# Substitutions at the interface of a nanobody and a K Homology domain-containing protein

The nanobody studied here covers a strand bearing two histidines, the long loop leading into it, and neighbouring patches of its target, a K Homology domain-containing protein from Bacteroidota. All complexes are modelled, and the binding outcomes drawn from them are predictions rather than measurements.

Target sequence: MKQSEIKVNIIGGHLDIFLSHRQDEIDSKIIKSDEILIHGNPEGLKSLAKLLIQIADLNQEKTDAKSLPLGAREHLHLIPNIELSKSSIEVIIGRLDAKGTGDFYDRFIPREL

Starting nanobody: QVQLVESGGGMVQPGGSLRLSCAASGFTIRYAAMSWVRRAPGKGPEWVSTIYSLSGYTDYADSVKGRFTISRDNAKNTLYLQMNSLKPEDTALYYCAKGNQLFRGIIEYWGQGTQVTVSS

Modelled complex:
């Protein structure tokens, strides 16, 4: 039995995504900061932008329940040496809102103004 | 051909534990997003947990967080769900599910399911 058909935009060009762990020492204290660096050539960056828009535009409520169950969230997997450079880490880009309820993850803390 | 075969279901009292297994064949589980999905009597599919491909990062529905643990054995190509502190509302048919390679929230393949019944 066929599942719902989903059109997928492929990453073109070059996309290099990695985690940078920085440490500084100030007054004998270690200060740690982590950064995610998203680098790409123009084609790579544009292809990523298209995928981001695609996941944002997905109507999770109208997606067939066998394809996206209650409580699930759509997301993209970008894998080193497949969509991403060999130097990349695995990247997961997903919706915060759960199908059915619209709830965000318990870990989500909104920013303050 | 992709096959997913669940096992380990059964009857258990509230507060009890069960461990579900899902034997996968036709693909390498390490490179897939793998999920557990359950269907309670008279209800549609409900997502329970996912283990992401290479990273092994795990995520859980709020209703099972802290009680259930998803894991995998890449050498055995097997997915697990350890269920502790079981409640009557956990009663359902539990399915192993393989997500789409790129859009992991979209399920491509289901197993046949294993029944979990929690009652006194």
């Amino acid at each position: 039995m066929k599942q719902s058909e989903i059109k997928v935009n492929i990453i073109g060009g070059h996309l290099d995504i990695f985690l940078s762990h920085r440490q500084d020492e100030i007054d004998s204290k270690i200060i740690k900061s982590d950064e995610i660096l998203i680098h790409g050539n123009p084609e790579g960056l544009k292809s990523l932008a298209k995928l981001l828009i695609q996941i944002a535009d997905l109507n999770q409520e109208k997606t067939d329940a066998k394809s996206l169950p209650l409580g699930a969230r759509e997301h993209l997997h970008l894998i080193p040496n497949i969509e991403l450079s060999k130097s990349s880490i695995e990247v997961i880009i997903g919706r915060l809102d759960a199908k059915g309820t619209g709830d965000f993850y318990d870990r989500f803390i909104p920013r303050e103004l | 051909q992709v096959q997913l075969v669940e096992s380990g279901g059964g009857m258990v009292q509230p507060g009890g534990s069960l461990r579900l297994s899902c034997a996968a064949s036709g693909f390498t589980i390490r490179y897939a997003a793998m999920s557990w999905v359950r269907r309670a009597p008279g209800k549609g599919p409900e997502w329970v947990s996912t283990i992401y491909s290479l990273s092994g990062y795990t995520d859980y529905a709020d209703s099972v967080k802290g009680r259930f643990t998803i894991s995998r054995d890449n050498a055995k190509n097997t997915l697990y769900l350890q269920m502790n502190s079981l409640k009557p509302e956990d009663t359902a048919l539990y399915y192993c599910a393989k997500g789409n390679q790129l859009f992991r929230g979209i399920i491509e393949y289901w197993g046949q399911g294993t029944q979990v019944t929690v009652s006194s």

Numbering is sequential along each chain and follows no antibody scheme. Initially, the binder's framework meets the target loop around Pro69, CDR2 lies against target His75, His77 and Glu90, and CDR3 reaches both loop and strand. Each variant is made from, and compared with, the template: the best design so far.

## G105V

The G105V change seems to do little to predicted binding, and the template stands. Binder Gly105 hydrogen-bonds through its backbone to target Glu74, whereas valine only grazes target Ser67. The contacts do not explain why losing that bond is tolerated.

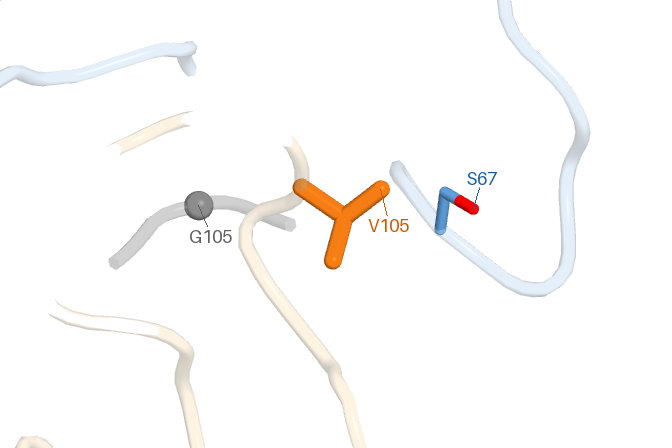
G105V near target Ser67, with the old binder laid onto the new pose (old side chain gray, new orange, target residues blue). These views use one predicted model apiece and draw its polar contacts as dashes; a bond that most other predictions lack is treated as absent in the text.

## Y57D

Y57D lowers predicted affinity and is discarded. Tyr57 of CDR2 only brushes target Arg107, and although aspartate could in principle pair with arginine, the variant cannot be placed reliably. So marginal a contact leaves the loss unexplained.

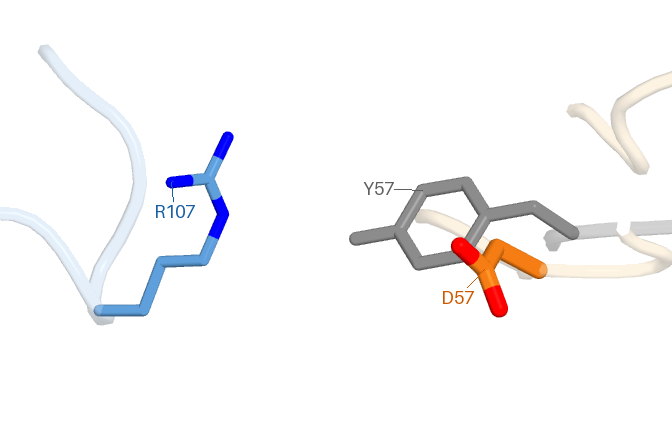
Y57D with target Arg107.

## F103Y and I107Y

For F103Y with I107Y, the predicted outcome is a large loss of affinity. In the template, binder Phe103 rests against target Val8, Gln54, Glu74 and Leu76, while binder Ile107 lies on target Pro69 and pairs backbones with Ser67. The variant has no dependable pose. The larger, more polar tyrosines may fit poorly, but neither can be blamed individually, and neither is kept.

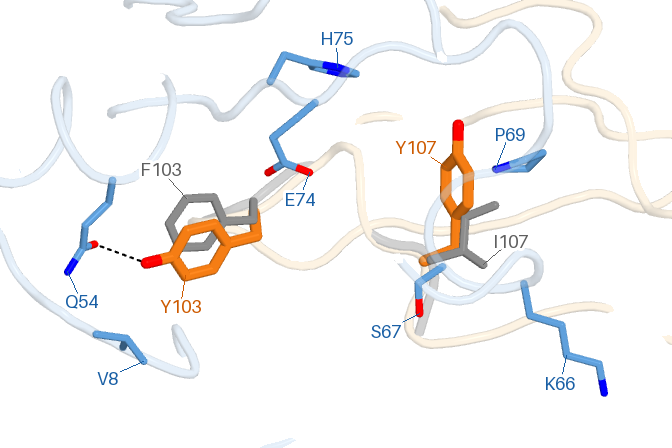
F103Y and I107Y among target residues including Val8, Gln54, Ser67 and Pro69.

## L102M

Taken on its own, L102M appears binding-neutral in the model and is not adopted. In CDR3, methionine keeps leucine's contact with target Val8 but loses that with Glu83, suggesting that the latter contributes little.

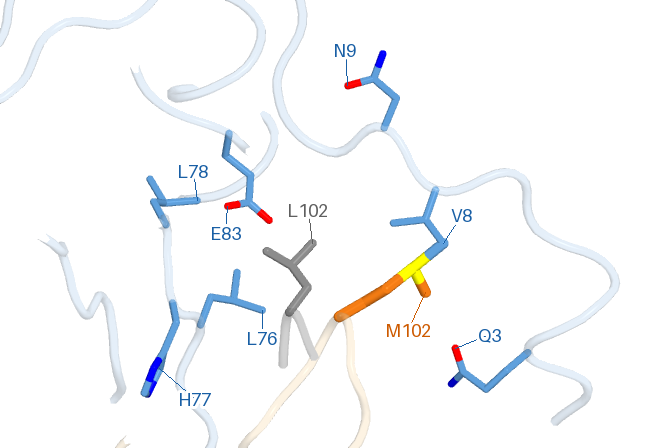
L102M with target Val8, Glu83 and surrounding residues.

## T28P and Y57L

The variant carrying T28P and Y57L is predicted to roughly match the template, which stays. Neither threonine nor proline at CDR1 position 28 engages the target consistently, and binder Leu57 gives up only a glancing contact with target Arg107.

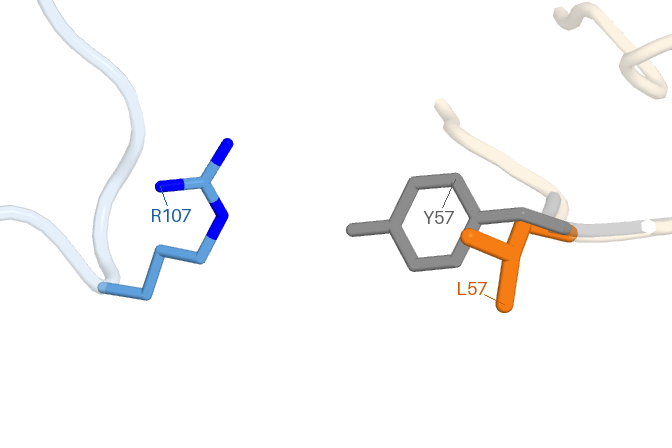
Y57L with target Arg107.

## R104N

Predicted affinity following R104N turns out higher, and this variant becomes the template. Like arginine, asparagine at this CDR3 position pairs backbones with target His75, and both touches and hydrogen-bonds to His77. Binder Tyr52 loses its contact with that second histidine. A short, neutral side chain may suit the histidines better than a long cation, though the contacts reveal no clear cause.

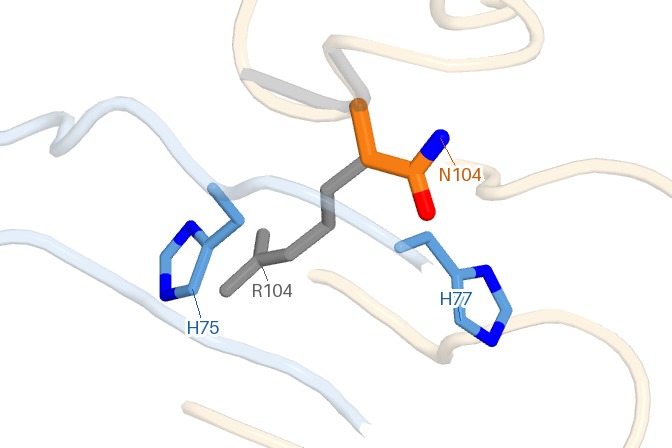
R104N beside target His75 and His77.

## I107G

The I107G change seems to hurt predicted binding and is dropped. Glycine preserves the backbone bond from CDR3 to target Ser67 but has no side chain to cover Pro69. The binder shifts, and its Pro45, Ser55 and Asp59 lose interactions with target Pro69, Glu90 and Tyr105, respectively. Isoleucine's nonpolar bulk probably helps seat the whole nanobody.

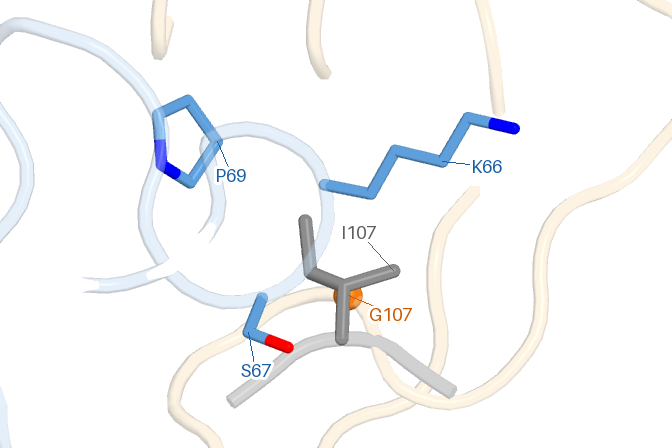
I107G beside target Lys66, Ser67 and Pro69.

## D59P and N104H

Together, D59P and N104H lower predicted affinity sharply, so the template stands. In CDR2, proline still touches target Tyr105 but cannot reproduce aspartate's hydrogen bond to it. Binder His104 bonds to both target histidines, yet no longer pairs backbone to backbone with His75. Binder Ser53 and Ser55 also lose hydrogen bonds. Either substitution, or both, could be responsible.

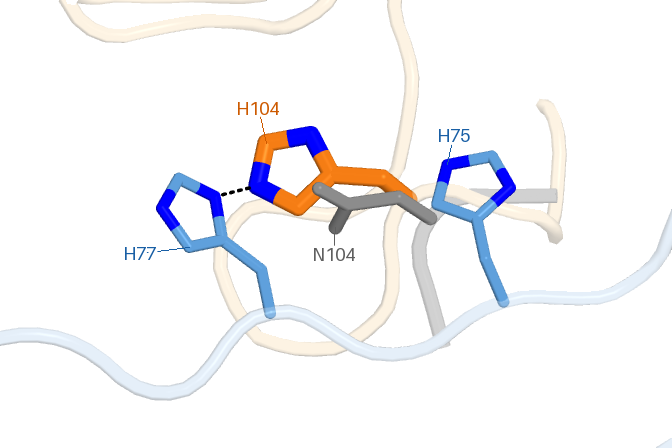
N104H beside target His75 and His77.

## I106Q

For I106Q, the predicted outcome is a gain of affinity, and the substitution joins R104N in the template. Binder Ile106 merely leans on target Glu74, whereas glutamine hydrogen-bonds to it and contacts Ser67. An amide is plausibly a better neighbour for a carboxylate than a hydrocarbon is. Other hydrogen bonds rearrange: binder Gly105 gains one to target His75 and binder Tyr57 one to target Arg107, while binder Leu102 and Asn104 lose bonds to target His77.

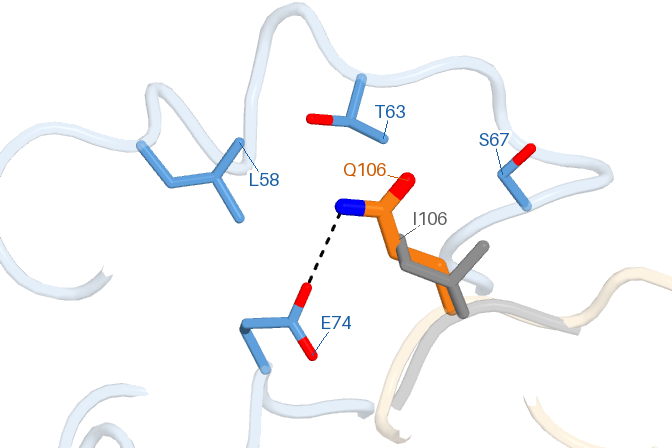
I106Q with target Leu58, Thr63, Ser67 and Glu74.

## D59Y and F103G

Taken together, D59Y and F103G appear to strongly disfavor modelled binding and are rejected. Glycine removes the ring that lies against target Gln54, Glu74 and Leu76, while tyrosine replaces the aspartate bonded to target Tyr105. Lost aromatic packing is a plausible cause, but the variant has no reliable pose and the two effects cannot be separated.

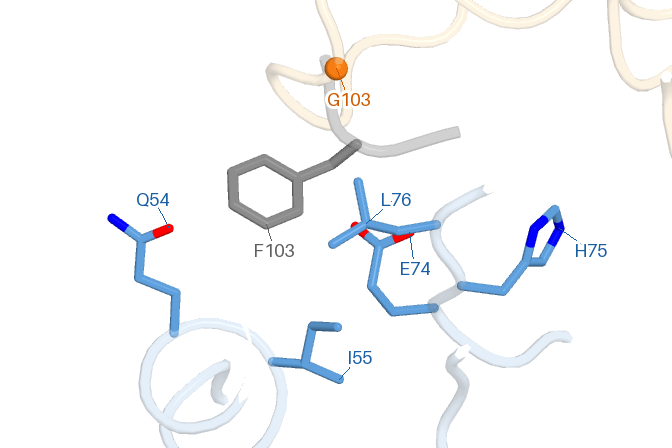
F103G laid onto the earlier design's pose, with target Gln54, Ile55, Glu74, His75 and Leu76.

## T50E and S55T

The variant carrying T50E and S55T shows a predicted affinity gain and becomes the template. In CDR2, Thr50 scarcely reaches target His75, whereas the longer glutamate lies against it and forms a hydrogen bond. Binder Thr55 both touches and hydrogen-bonds to target Glu90, where serine offered a backbone bond.

CDR1 also engages, with Thr28 meeting target Glu5 and Tyr31 meeting target Glu5 and Lys7, although binder Tyr52 and Ser53 give up contacts. The gain cannot be assigned to either substitution alone.

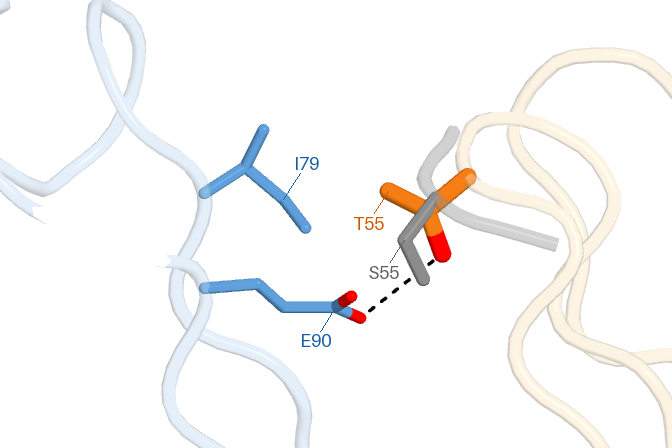
S55T near target Ile79 and Glu90, with the old binder laid onto the new pose.

## Q101S and N104R

Predicted affinity following Q101S and N104R turns out far lower, and neither is retained. Binder Ser101 loses glutamine's faint contacts with target Ile6 and Val8. Binder Arg104 still touches target His77 but lacks asparagine's bonds to the strand backbone, and the CDR1 contacts disappear. This agrees with the earlier preference for asparagine, although Q101S may contribute.

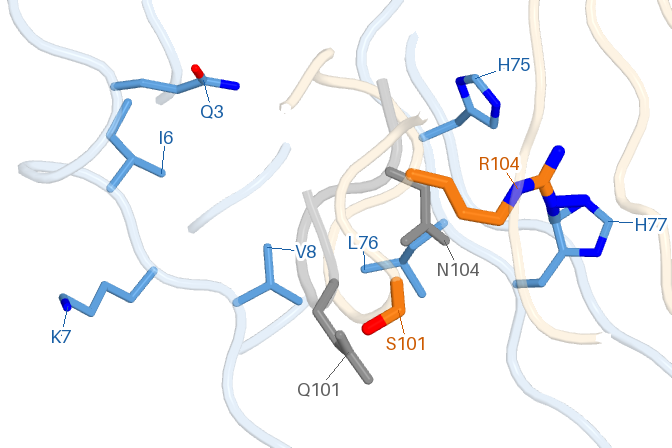
Q101S and N104R with target residues including Ile6, Val8, His75 and His77.

## G105V on the updated template

The G105V change seems to hurt predicted binding here, so glycine stays. Binder Gly105 now bonds through its backbone to both Glu74 and His75 of the target. Valine trades those bonds for packing against the same residues and Leu68, and the CDR1 contacts are lost. Its earlier neutrality may reflect a template in which position 105 had no His75 bond to lose.

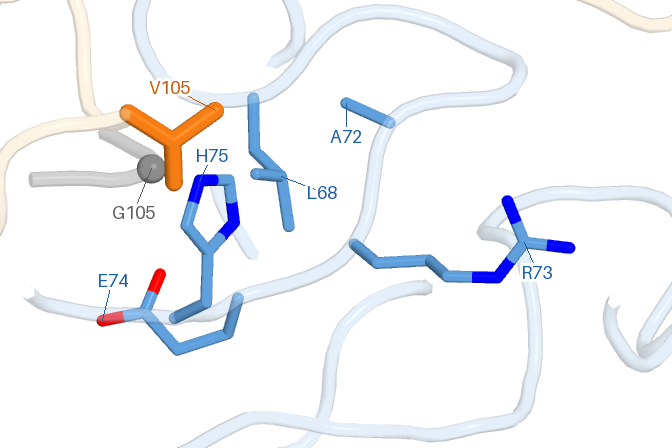
G105V with target Leu68 and Ala72 through His75.

## Y57L

Y57L lowers predicted affinity greatly and is discarded. In this template, binder Tyr57 lies against target His77 and Ile92, whereas leucine only skims Glu90 and Ile92, and CDR1 again loses its contacts. Leucine was tolerated alongside T28P when the tyrosine was hardly engaged, which suggests that the broad ring matters once it has a surface to cover.

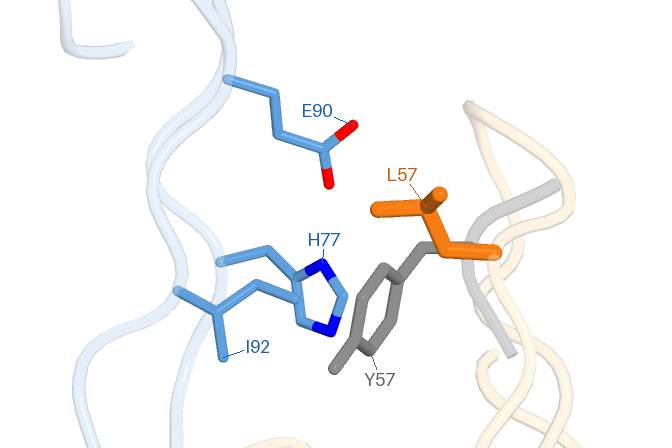
Y57L with target His77, Glu90 and Ile92.

## T55S and G105V

For T55S with G105V, the predicted outcome is a large loss of affinity, leaving the template unchanged. Binder Ser55 makes only a backbone bond to target Glu90, and binder Val105 touches target His75 without glycine's hydrogen bonds. The nanobody moves, recovering earlier contacts through its Tyr52 and Ser53 while losing those of CDR1. Since G105V alone costs less, Thr55 probably contributes in its own right.

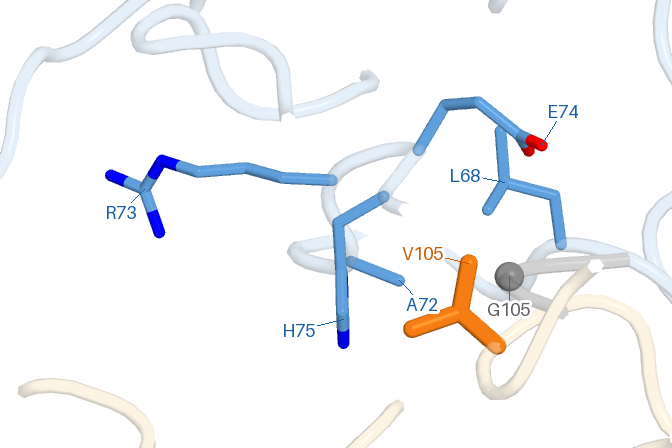
G105V in the double variant, with target Leu68 and Ala72 through His75.

## L102M on the updated template

Taken on its own, L102M again appears neutral for predicted binding, and leucine stays. Both side chains now rest on target Ile10, consistent with a site that accepts either of these similarly sized nonpolar residues.

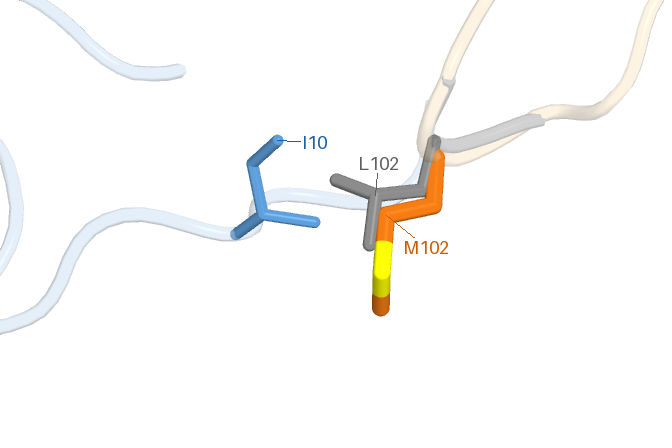
L102M beside target Ile10.

## Q106L

The Q106L variant has about the same predicted affinity as the template and is not adopted. Binder Gln106 hydrogen-bonds to target Ser67 and Glu74, whereas leucine settles against target Leu68. Hydrophobic contact may compensate for the lost bonds, so polarity is apparently not essential here.

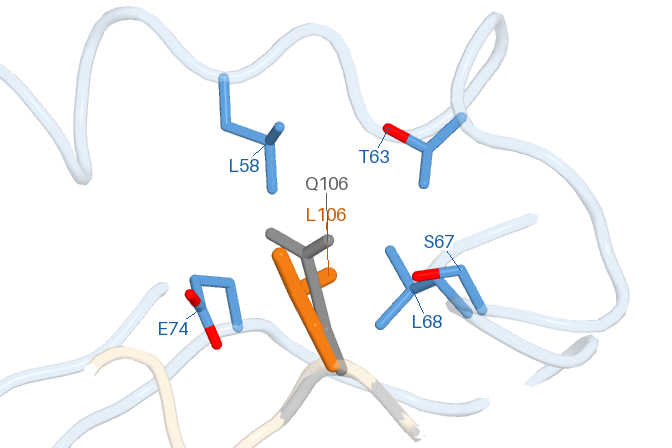
Q106L with target residues including Ser67, Leu68 and Glu74.

## T55H

Predicted affinity following T55H turns out lower, and threonine is retained. Histidine makes only marginal contact with target Glu90, losing threonine's hydrogen bond and close fit. Binder Ser53 picks up a bond to that glutamate, but the CDR1 contacts vanish. The ring may be too bulky to take threonine's place.

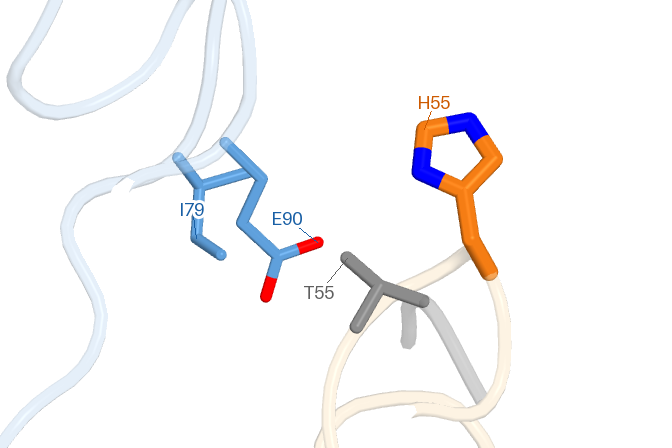
T55H near target Ile79 and Glu90.

## The resulting design and what the target favors

The best design carries T50E, S55T, R104N and I106Q. It is predicted to bind far better than the starting nanobody, with moderate confidence in the modelled interface.

Final sequence: QVQLVESGGGMVQPGGSLRLSCAASGFTIRYAAMSWVRRAPGKGPEWVSEIYSLTGYTDYADSVKGRFTISRDNAKNTLYLQMNSLKPEDTALYYCAKGNQLFNGQIEYWGQGTQVTVSS

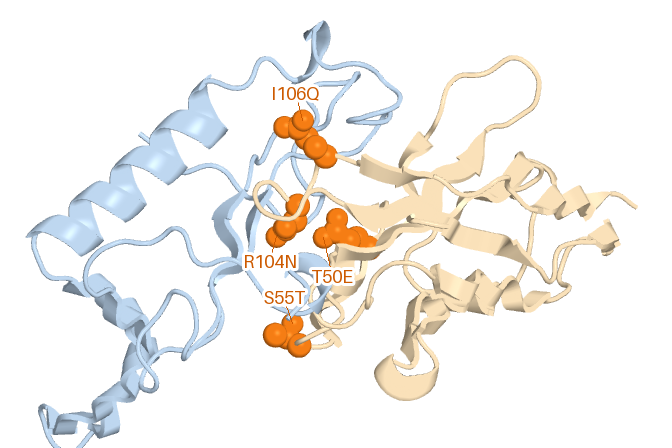
The final complex, with the target pale blue, the binder pale orange and the side chains that differ from the start as orange spheres.

The predictions favor a CDR3 whose backbone pairs with the target strand at His75, using asparagine at binder position 104 and glycine at 105. Nonpolar side chains flank this segment: binder Ile107 covers target Pro69, and binder Phe103, changed only in double variants, lies against target Gln54, Ile55 and Leu76. Binder position 102 accepts leucine or methionine, and 106 glutamine or leucine. Framework Val37, Pro45, Trp47 and Trp110 hold the target loop but remain untested.

In CDR2, the favored combination is Glu50 for target His75, Thr55 for target Glu90, Tyr57 for target His77 and Ile92, and Asp59 for target Tyr105. CDR1 contacts with target Glu5 and Lys7 accompany this arrangement and disappear in every variant of it predicted to bind more weakly.

In such a binder, the predictions argue against histidine at 55, aspartate or leucine at 57, arginine at 104, valine at 105 and glycine at 107. They also favor rechecking tolerated substitutions whenever the template changes, because a position can become sensitive as it gains contacts.